Target, the YjcQ protein: MAKDDYFVLAYRILRYLYECFKAGEQAELEMFGPDALGINNGYWINLLESLVVEGYITGISFRSAVGRIHEAKVYGAKITQKGIEFLEDNSKMKKAAQFLRSVKETVPGL

Starting nanobody: QVQLVESGGGMVQPGGSLRLSCAASGFFLRFALFSWVRRAPGKGPEWVSVIKSLFGETSYADSVEGRFTISRDNAKNTLYLQMNSLKPEDTALYYCARRSSTSSDDGRIYWGQGTQVTVSS

The two are predicted to dock like this:
């Protein structure tokens, strides 16, 4: 897996949103934005749209203009029950977690 | 109520070291993007370092990379800046800062009072 793999990025987003959910805290855009994930804006929008369409997250809407990359508008991102099930039970999520643990060594307190 | 309290500043000779602390209350550090910013005499604010994810990824301004290390202790809800090989140009008031944005149209910046670092012979 690579750092910009779809399932690695999905795991990072869903894990952050789930931790916020458990803590009763509002999710911060800065923590799952394109800079935080280390990806370009277009991929970030595609990633969020995929997660919304699959029903894993809510609180984001999308807009496209002719000849433009999609725009995402965040109203208050939250993980859904379906997203929690995907995060905790899916084999790709388990692989993503293992990958992040093996590469980062930066997870003190995760 | 969100509060940020910096400490650990002081006077030190060139080549010395200091460790700054930022104690946070009213929110959990690990859920927010958190940074150190400094304001040198006669200058505007300068970004120094940031922890930019739940997974602890860090970034540094070119002027401090290799000399400063940002870290956090989630159990103590405290952000740290270890400053080594200090230079006179590092003399500044150091703040921890949190940018908080829950929607695309929203944004607030929280600052502490700052802690003074003075590097002089």
């Amino acid at each position: 897996m690579a750092k910009d793999d779809y399932f690695v990025l999905a795991y990072r987003i869903l894990r952050y949103l789930y931790e916020c959910f458990k803590a009763g805290e509002q999710a911060e855009l800065e923590m799952f934005g394109p800079d935080a994930l280390g990806i370009n804006n277009g991929y970030w929008i595609n990633l969020l749209e995929s997660l919304v369409v699959e029903g894993y997250i809510t609180g984001i809407s999308f807009r496209s203009a002719v000849g433009r990359i999609h725009e995402a508008k965040v109203y208050g991102a939250k993980i859904t029950q379906k997203g929690i099930e995907f995060l905790e039970d899916n084999s790709k999520m388990k692989k993503a977690a293992q990958f992040l643990r093996s590469v980062k060594e930066t997870v003190p307190g995760l | 109520q969100v509060q940020l309290v910096e400490s650990g500043g002081g006077m030190v000779q060139p080549g010395g070291s200091l460790r700054l602390s930022c104690a946070a209350s009213g929110f959990f550090l690990r859920f927010a993007l958190f940074s150190w910013v400094r304001r040198a005499p006669g200058k505007g604010p300068e970004w120094v370092s940031v922890i930019k994810s739940l997974f602890g990824e860090t970034s540094y301004a070119d002027s401090v990379e290799g000399r400063f290390t940002i870290s956090r202790d989630n159990a103590k809800n405290t952000l740290y800046l270890q400053m080594n090989s200090l230079k006179p140009e590092d003399t500044a008031l150091y703040y921890c800062a949190r940018r908080s944005s829950t929607s695309s149209d929203d944004g607030r910046i929280y600052w502490g009072q700052g802690t003074q670092v003075t590097v002089s012979s």

The site on YjcQ combines a helical face, running from Tyr11 to Ala23, with an acidic stretch around Glu28 and Glu30 and a strand carrying Lys73 and Val74. The nanobody sets its CDR1 and CDR2 loops against the helix, while CDR3 reaches across the acidic stretch to the strand. Residues are numbered sequentially along each chain, without an antibody numbering scheme.

All structures and outcomes here are computed predictions, untested by experiment. Each round edits the parent, meaning the best design so far, and is judged against it.

## Round 1: F55R and S103D

Variant F55R/S103D is predicted to behave as a compromised binder. In the parent, Phe55 lies among the target's Tyr11, Arg12, Arg15, Leu100 and Leu110, and Ser103 rests on target Tyr75. The variant cannot be placed reliably. An arginine beside two target arginines may be repelled, but either edit could be responsible, and both are dropped.

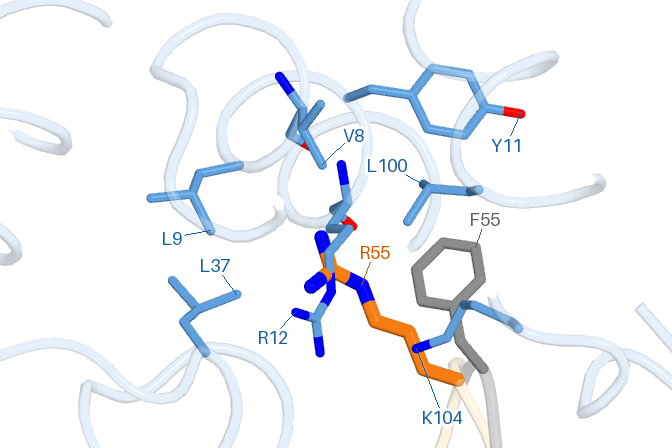
F55R overlaid on the parent's pose near target Tyr11, Arg12 and Leu100, with the old side chain gray, the new one orange and target residues blue. These views use one predicted model apiece and draw its polar contacts as dashes; the discussion ignores those that don't recur across predictions.

## Round 2: F31L and E57D

The expectation is that F31L with E57D greatly strengthens binding. Leu31 keeps the backbone hydrogen bond to target Tyr16 and most of the ring's packing, giving up target Ala23, which binder Phe28 now covers. Asp57 retains the salt bridge to target Arg12 and adds one to target Lys104, while binder Lys52 pairs with target Asp35. The smaller side chains may let the loops settle better, though their effects cannot be separated. This variant becomes the parent.

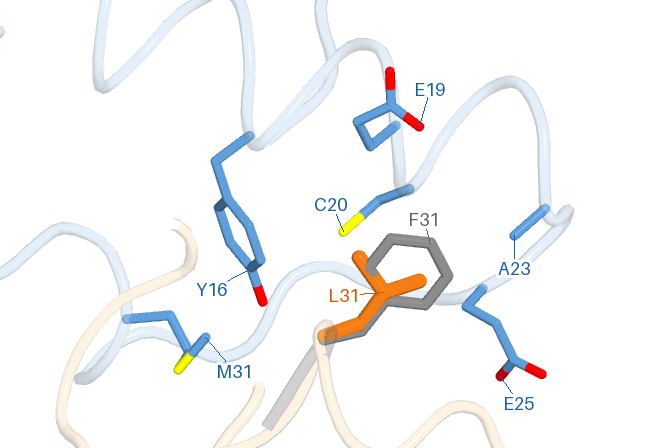
F31L beside target Tyr16, Glu19, Cys20 and Ala23.

## Round 3: F55Y, S100G and S101T

Together, F55Y, S100G and S101T are likely a setback for predicted binding. Tyr55 retains only target Arg12 and Leu100 as partners. Gly100 has no hydroxyl to offer target Glu28, and Thr101 loses the backbone hydrogen bonds to target Glu28 and Leu29. Neighboring CDR3 contacts also disappear, suggesting that the loop shifts. The parent stays.

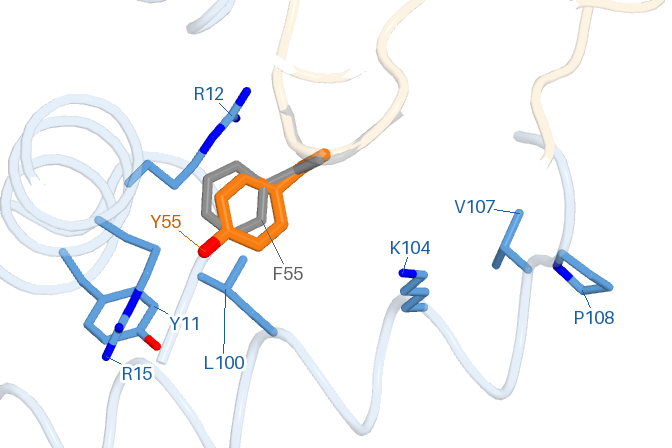
F55Y among target Tyr11, Arg12, Arg15 and Leu100.

## Round 4: S100T and D105Y

Within the binder, S100T and D105Y do not appreciably alter predicted affinity. Threonine preserves the hydroxyl and the hydrogen bond to target Glu28. Tyr105 only grazes target Lys73, where aspartate forms a salt bridge, so that bridge appears dispensable here. Neither edit is kept.

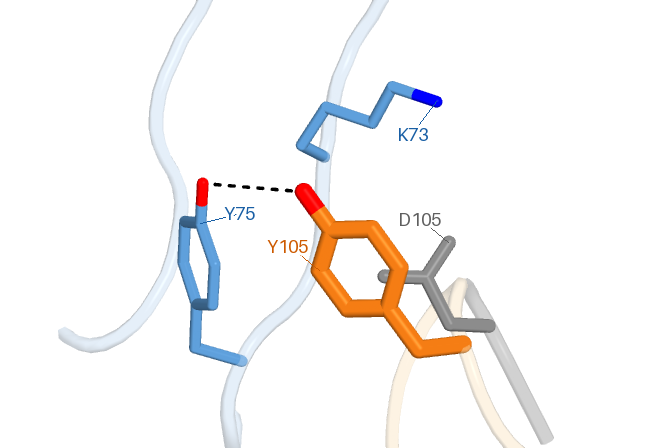
D105Y near target Lys73 and Tyr75.

## Round 5: R30K and L31K

The computed verdict on R30K with L31K is sharply reduced binding. The parent's Arg30 pairs with target Glu19, and its Leu31 sits against target Tyr16 and Cys20. No dependable arrangement emerges for the variant, which is discarded. R30K conserves charge, so burying a lysine at position 31 is the more plausible cause.

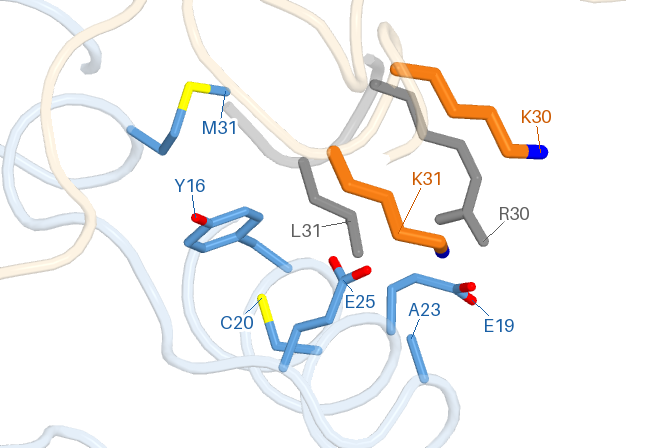
L31K and R30K beside target Tyr16, Glu19 and Cys20.

## Round 6: L33N and R99N

Variant L33N/R99N is modelled as a severely compromised binder. The parent's Leu33 and Arg99 both press against target Glu30, the arginine also forming a salt bridge. Asparagine supplies neither leucine's nonpolar surface nor arginine's charge, which may explain why the variant's position on the target is uncertain. The parent stands.

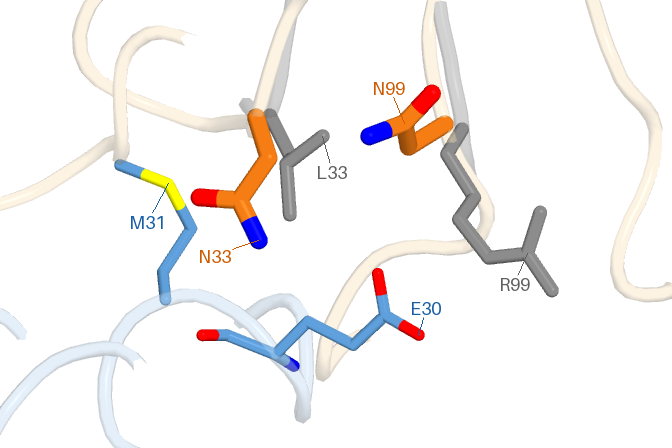
R99N and L33N overlaid on the parent's pose near target Glu30 and Met31.

## Round 7: L54Q and F55R

The expectation is that L54Q with F55R greatly weakens binding. Gln54 loses leucine's contacts with target Arg15, Tyr16 and Pro108. Arg55 leaves the phenylalanine's site and merely brushes target Ala36 and Glu105, and binder Lys52 parts from target Asp35. The tip of CDR2 seems to need nonpolar side chains, which can lie along the hydrocarbon portions of the target's arginines. Both edits are dropped.

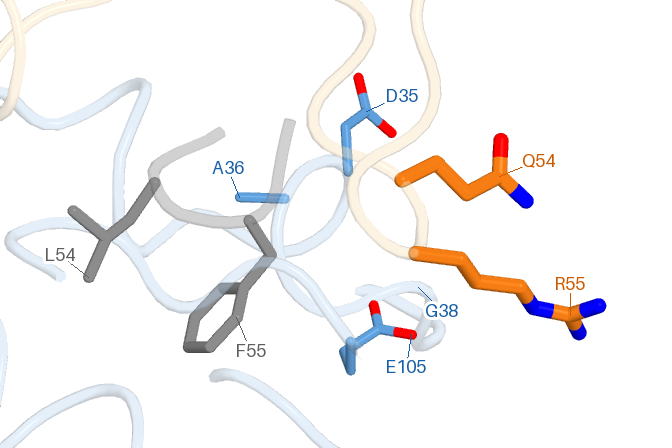
F55R and L54Q near target Asp35, Ala36 and Glu105, with the parent overlaid on the new pose.

## Round 8: S100H and S104T

S100H with S104T is likely a wash for predicted binding. His100 keeps the hydrogen bond to target Glu28 and adds some packing against it. Thr104, like serine, touches target Lys73 and bonds to the backbone of target Val74 through both main chain and side chain. These preserved bonds fit the even result, and the parent is retained.

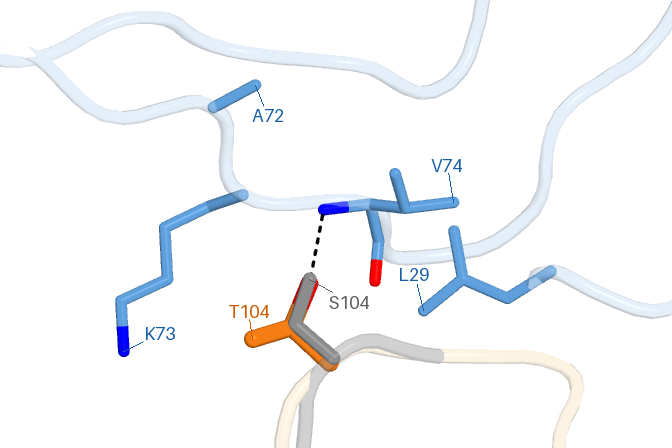
S104T beside target Ala72, Lys73 and Val74.

## Round 9: R98K and S104T

Within the binder, R98K and S104T leave predicted affinity about the same. Lys98 maintains the salt bridge to target Glu28, so either positive side chain may serve. This time Thr104 loses its hold on target Lys73 and Val74, and the contacts do not explain why that costs so little. Neither edit is carried forward.

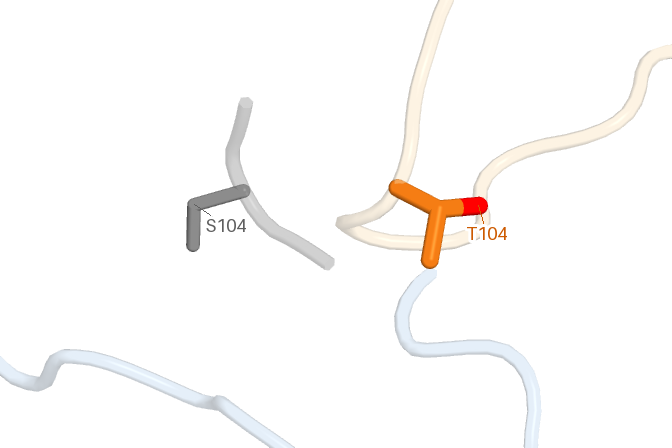
S104T with the parent overlaid on the new pose and no target residue close enough to draw.

## Round 10: S100H and S101R

The computed verdict on S100H with S101R is improved binding. His100 again bonds to and lies against target Glu28. Arg101 keeps serine's backbone hydrogen bonds to target Glu28 and Leu29, and its long side chain reaches target Glu30 to form a salt bridge. Positive charge suits this acidic stretch, and the neutral result with His100 in round 8 points toward Arg101, without isolating it. Both edits enter the parent.

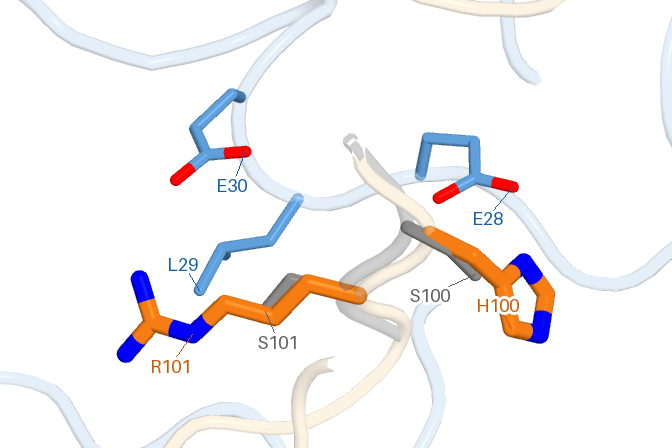
S101R and S100H beside target Glu28, Leu29 and Glu30.

## Round 11: D57E and S104F

Variant D57E/S104F is predicted to behave as a much poorer binder. Glu57, like aspartate, pairs with target Arg12 while lying near the like-charged target Glu105. Phe104 leans on target Lys73 but loses the hydrogen bonds to target Val74, and binder Asp105 loses its salt bridge. A bulky ring may pry CDR3 from the strand, although D57E, which reverses a round 2 edit, could contribute. The parent stays.

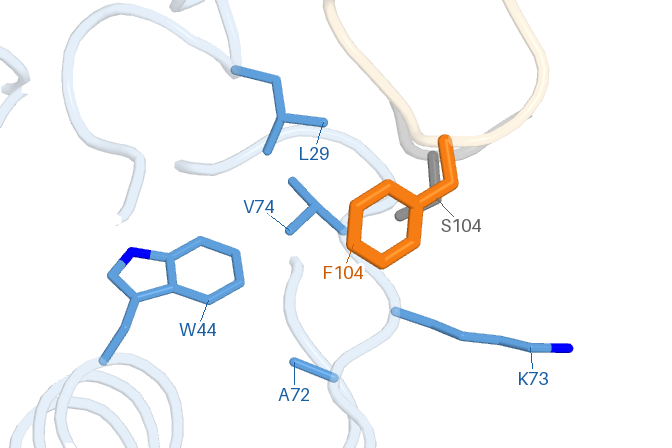
S104F near target Trp44, Lys73 and Val74.

## Round 12: F28I, F34M and H100S

The expectation is that F28I, F34M and H100S together strengthen binding. Ile28 only skims target Ala23 and Glu25, where phenylalanine packs, and binder position 34 has no lasting target contact before or after. The restored Ser100 still bonds to target Glu28. Binder Leu33 gains contact with target Met31, while Arg101 loses its salt bridge to target Glu30. These mixed changes do not clearly explain the gain. The variant becomes the parent.

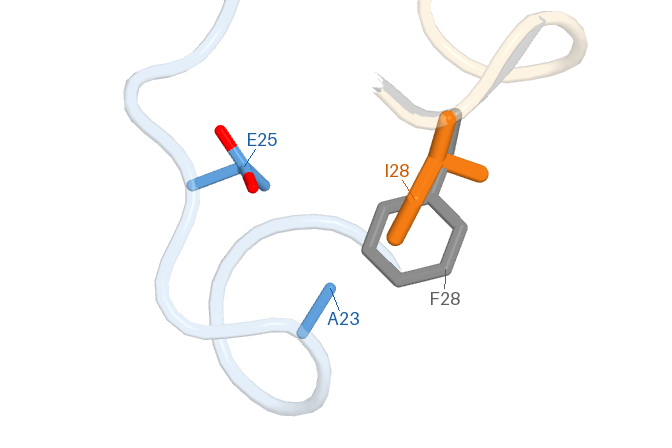
F28I beside target Ala23 and Glu25.

## Round 13: R101E and S104G

R101E with S104G is likely a setback for modelled binding. Glu101 loses the backbone bonds to target Glu28 and Leu29, Gly104 lets go of the target strand, and binder Ser100, Thr102 and Ser103 also lose contacts. Repulsion from the acidic stretch and glycine's flexibility could each unsettle CDR3. Neither edit is kept.

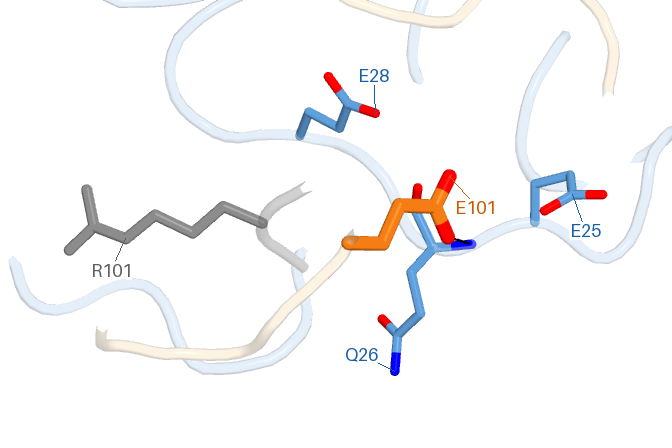
R101E near target Glu25, Gln26 and Glu28, with the parent overlaid on the new pose.

## Round 14: L33N and S103M

Within the binder, L33N and S103M greatly decrease predicted affinity. The parent's Leu33 covers target Glu30 and Met31, and its Ser103 meets target Tyr75. The variant yields no trustworthy complex and is set aside. L33N also features in the large loss of round 6, suggesting a need for nonpolar packing here, though it is never tested alone.

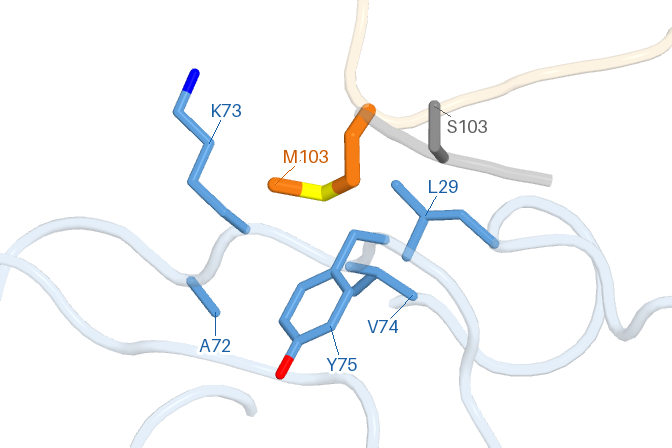
S103M near target Lys73, Val74 and Tyr75.

## Round 15: F55Y and R101N

The computed verdict on F55Y with R101N is reduced binding. As in round 3, Tyr55 holds only target Arg12 and Leu100, here losing the target's Tyr11, Arg15, Lys104 and Pro108. Its hydroxyl may fit the site poorly. Asn101 keeps the backbone pairing with target Leu29 but loses the packing there and the bond to target Glu28, so both edits may cost something. The parent stands.

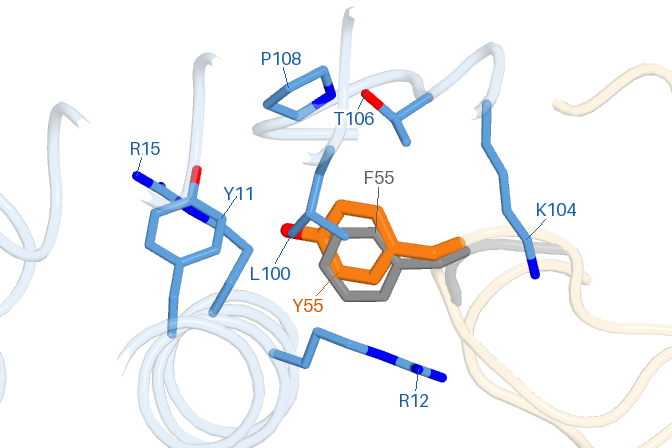
F55Y among target Tyr11, Arg12, Arg15 and Pro108.

## Round 16: L54R and R98H

Variant L54R/R98H is modelled as a severely compromised binder. Arginine brings positive charge to where Leu54 lies against target Arg15 and Tyr16, while a short, mostly neutral histidine is unlikely to replace Arg98's salt bridge to target Glu28. Either could explain why no reliable binding mode appears. Both edits are dropped.

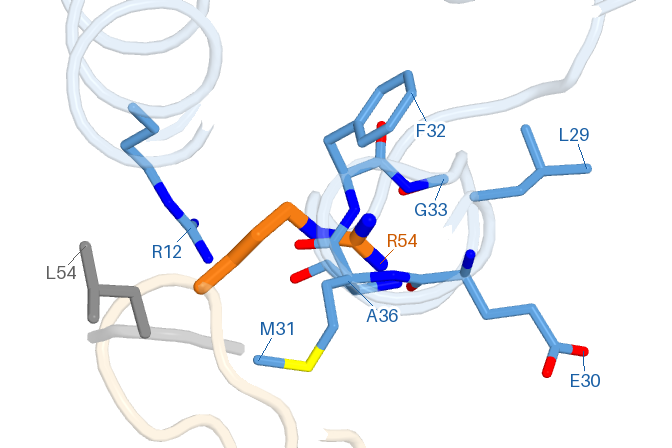
L54R overlaid on the parent's pose near target Arg12, Glu30 and Met31.

## Round 17: R99K and R101Y

The expectation is that R99K with R101Y weakens binding. Lys99 keeps the charge yet loses the salt bridge to target Glu30, perhaps because it lacks arginine's reach. Tyr101 retains only the backbone pairing with target Leu29. Elsewhere, CDR3 loses contacts with target Glu28 and Lys73. The parent is retained.

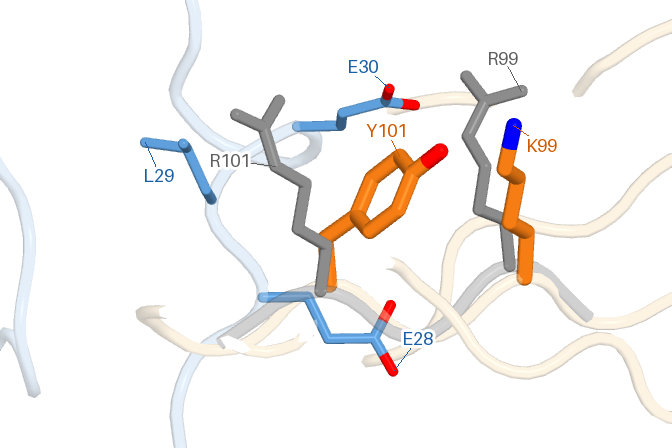
R101Y and R99K beside target Glu28, Leu29 and Glu30.

## Round 18: L31F, F55D and T102S

Together, L31F, F55D and T102S are likely a major setback for predicted binding. In the parent, Leu31 and Phe55 sit against the target helix and Thr102 touches target Gln26; the variant cannot be placed with confidence. Aspartate at 55 might attract the target's arginines, but it sacrifices the ring's broad packing. That is a plausible cause, although the other edits may share the cost. None is kept.

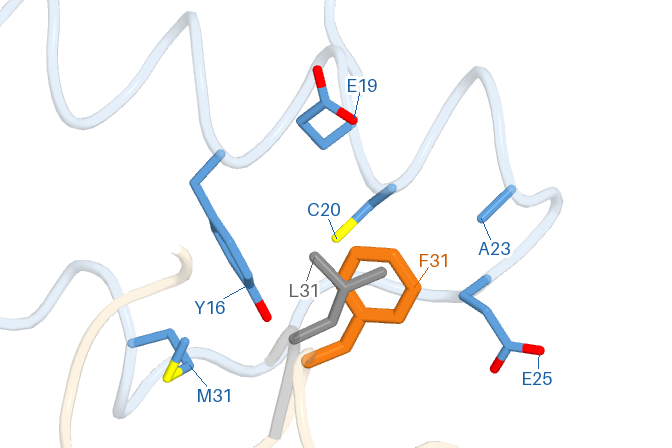
L31F beside target Tyr16, Glu19 and Cys20.

## The final design

The best design overall comes from round 12: QVQLVESGGGMVQPGGSLRLSCAASGFILRLALMSWVRRAPGKGPEWVSVIKSLFGDTSYADSVEGRFTISRDNAKNTLYLQMNSLKPEDTALYYCARRSRTSSDDGRIYWGQGTQVTVSS

It carries F28I, F31L, F34M, E57D and S101R. Its interface is modelled with confidence, and it is predicted to bind far better than the start.

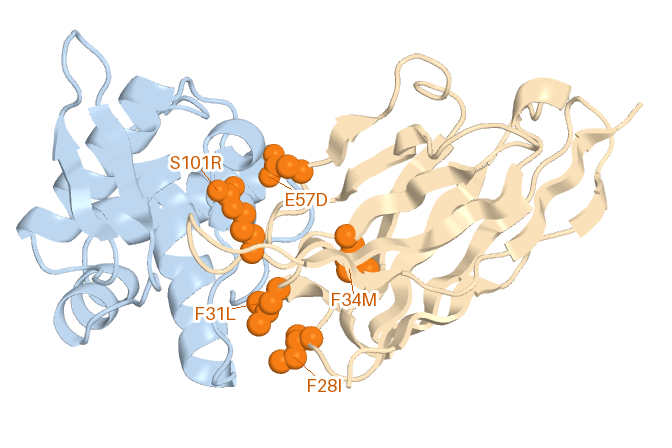
The final complex, with the target pale blue, the binder pale orange and side chains that differ from the start as orange spheres.

Because every variant combines edits, the preferences of single positions are inferences. Against the target's helices, the predictions favor nonpolar binder side chains: leucine at 31, 33 and 54, and phenylalanine at 55. Complementary charges surround them, with binder Arg30, Lys52 and Asp57 meeting target Glu19, Asp35 and Arg12 respectively.

In CDR3, the predictions favor a positive residue at 98 and a hydrogen-bond donor at 100, both facing target Glu28. They also favor arginine at 99 for target Glu30, arginine at 101 with its backbone paired to target Leu29, and a small hydroxyl side chain at 104 beside target Val74. Binder position 105 appears more forgiving. The predictions argue against polar or charged replacements at 31, 33, 54 and 55, even tyrosine at 55, and against negative charge at 101 or either a bulky ring or glycine at 104.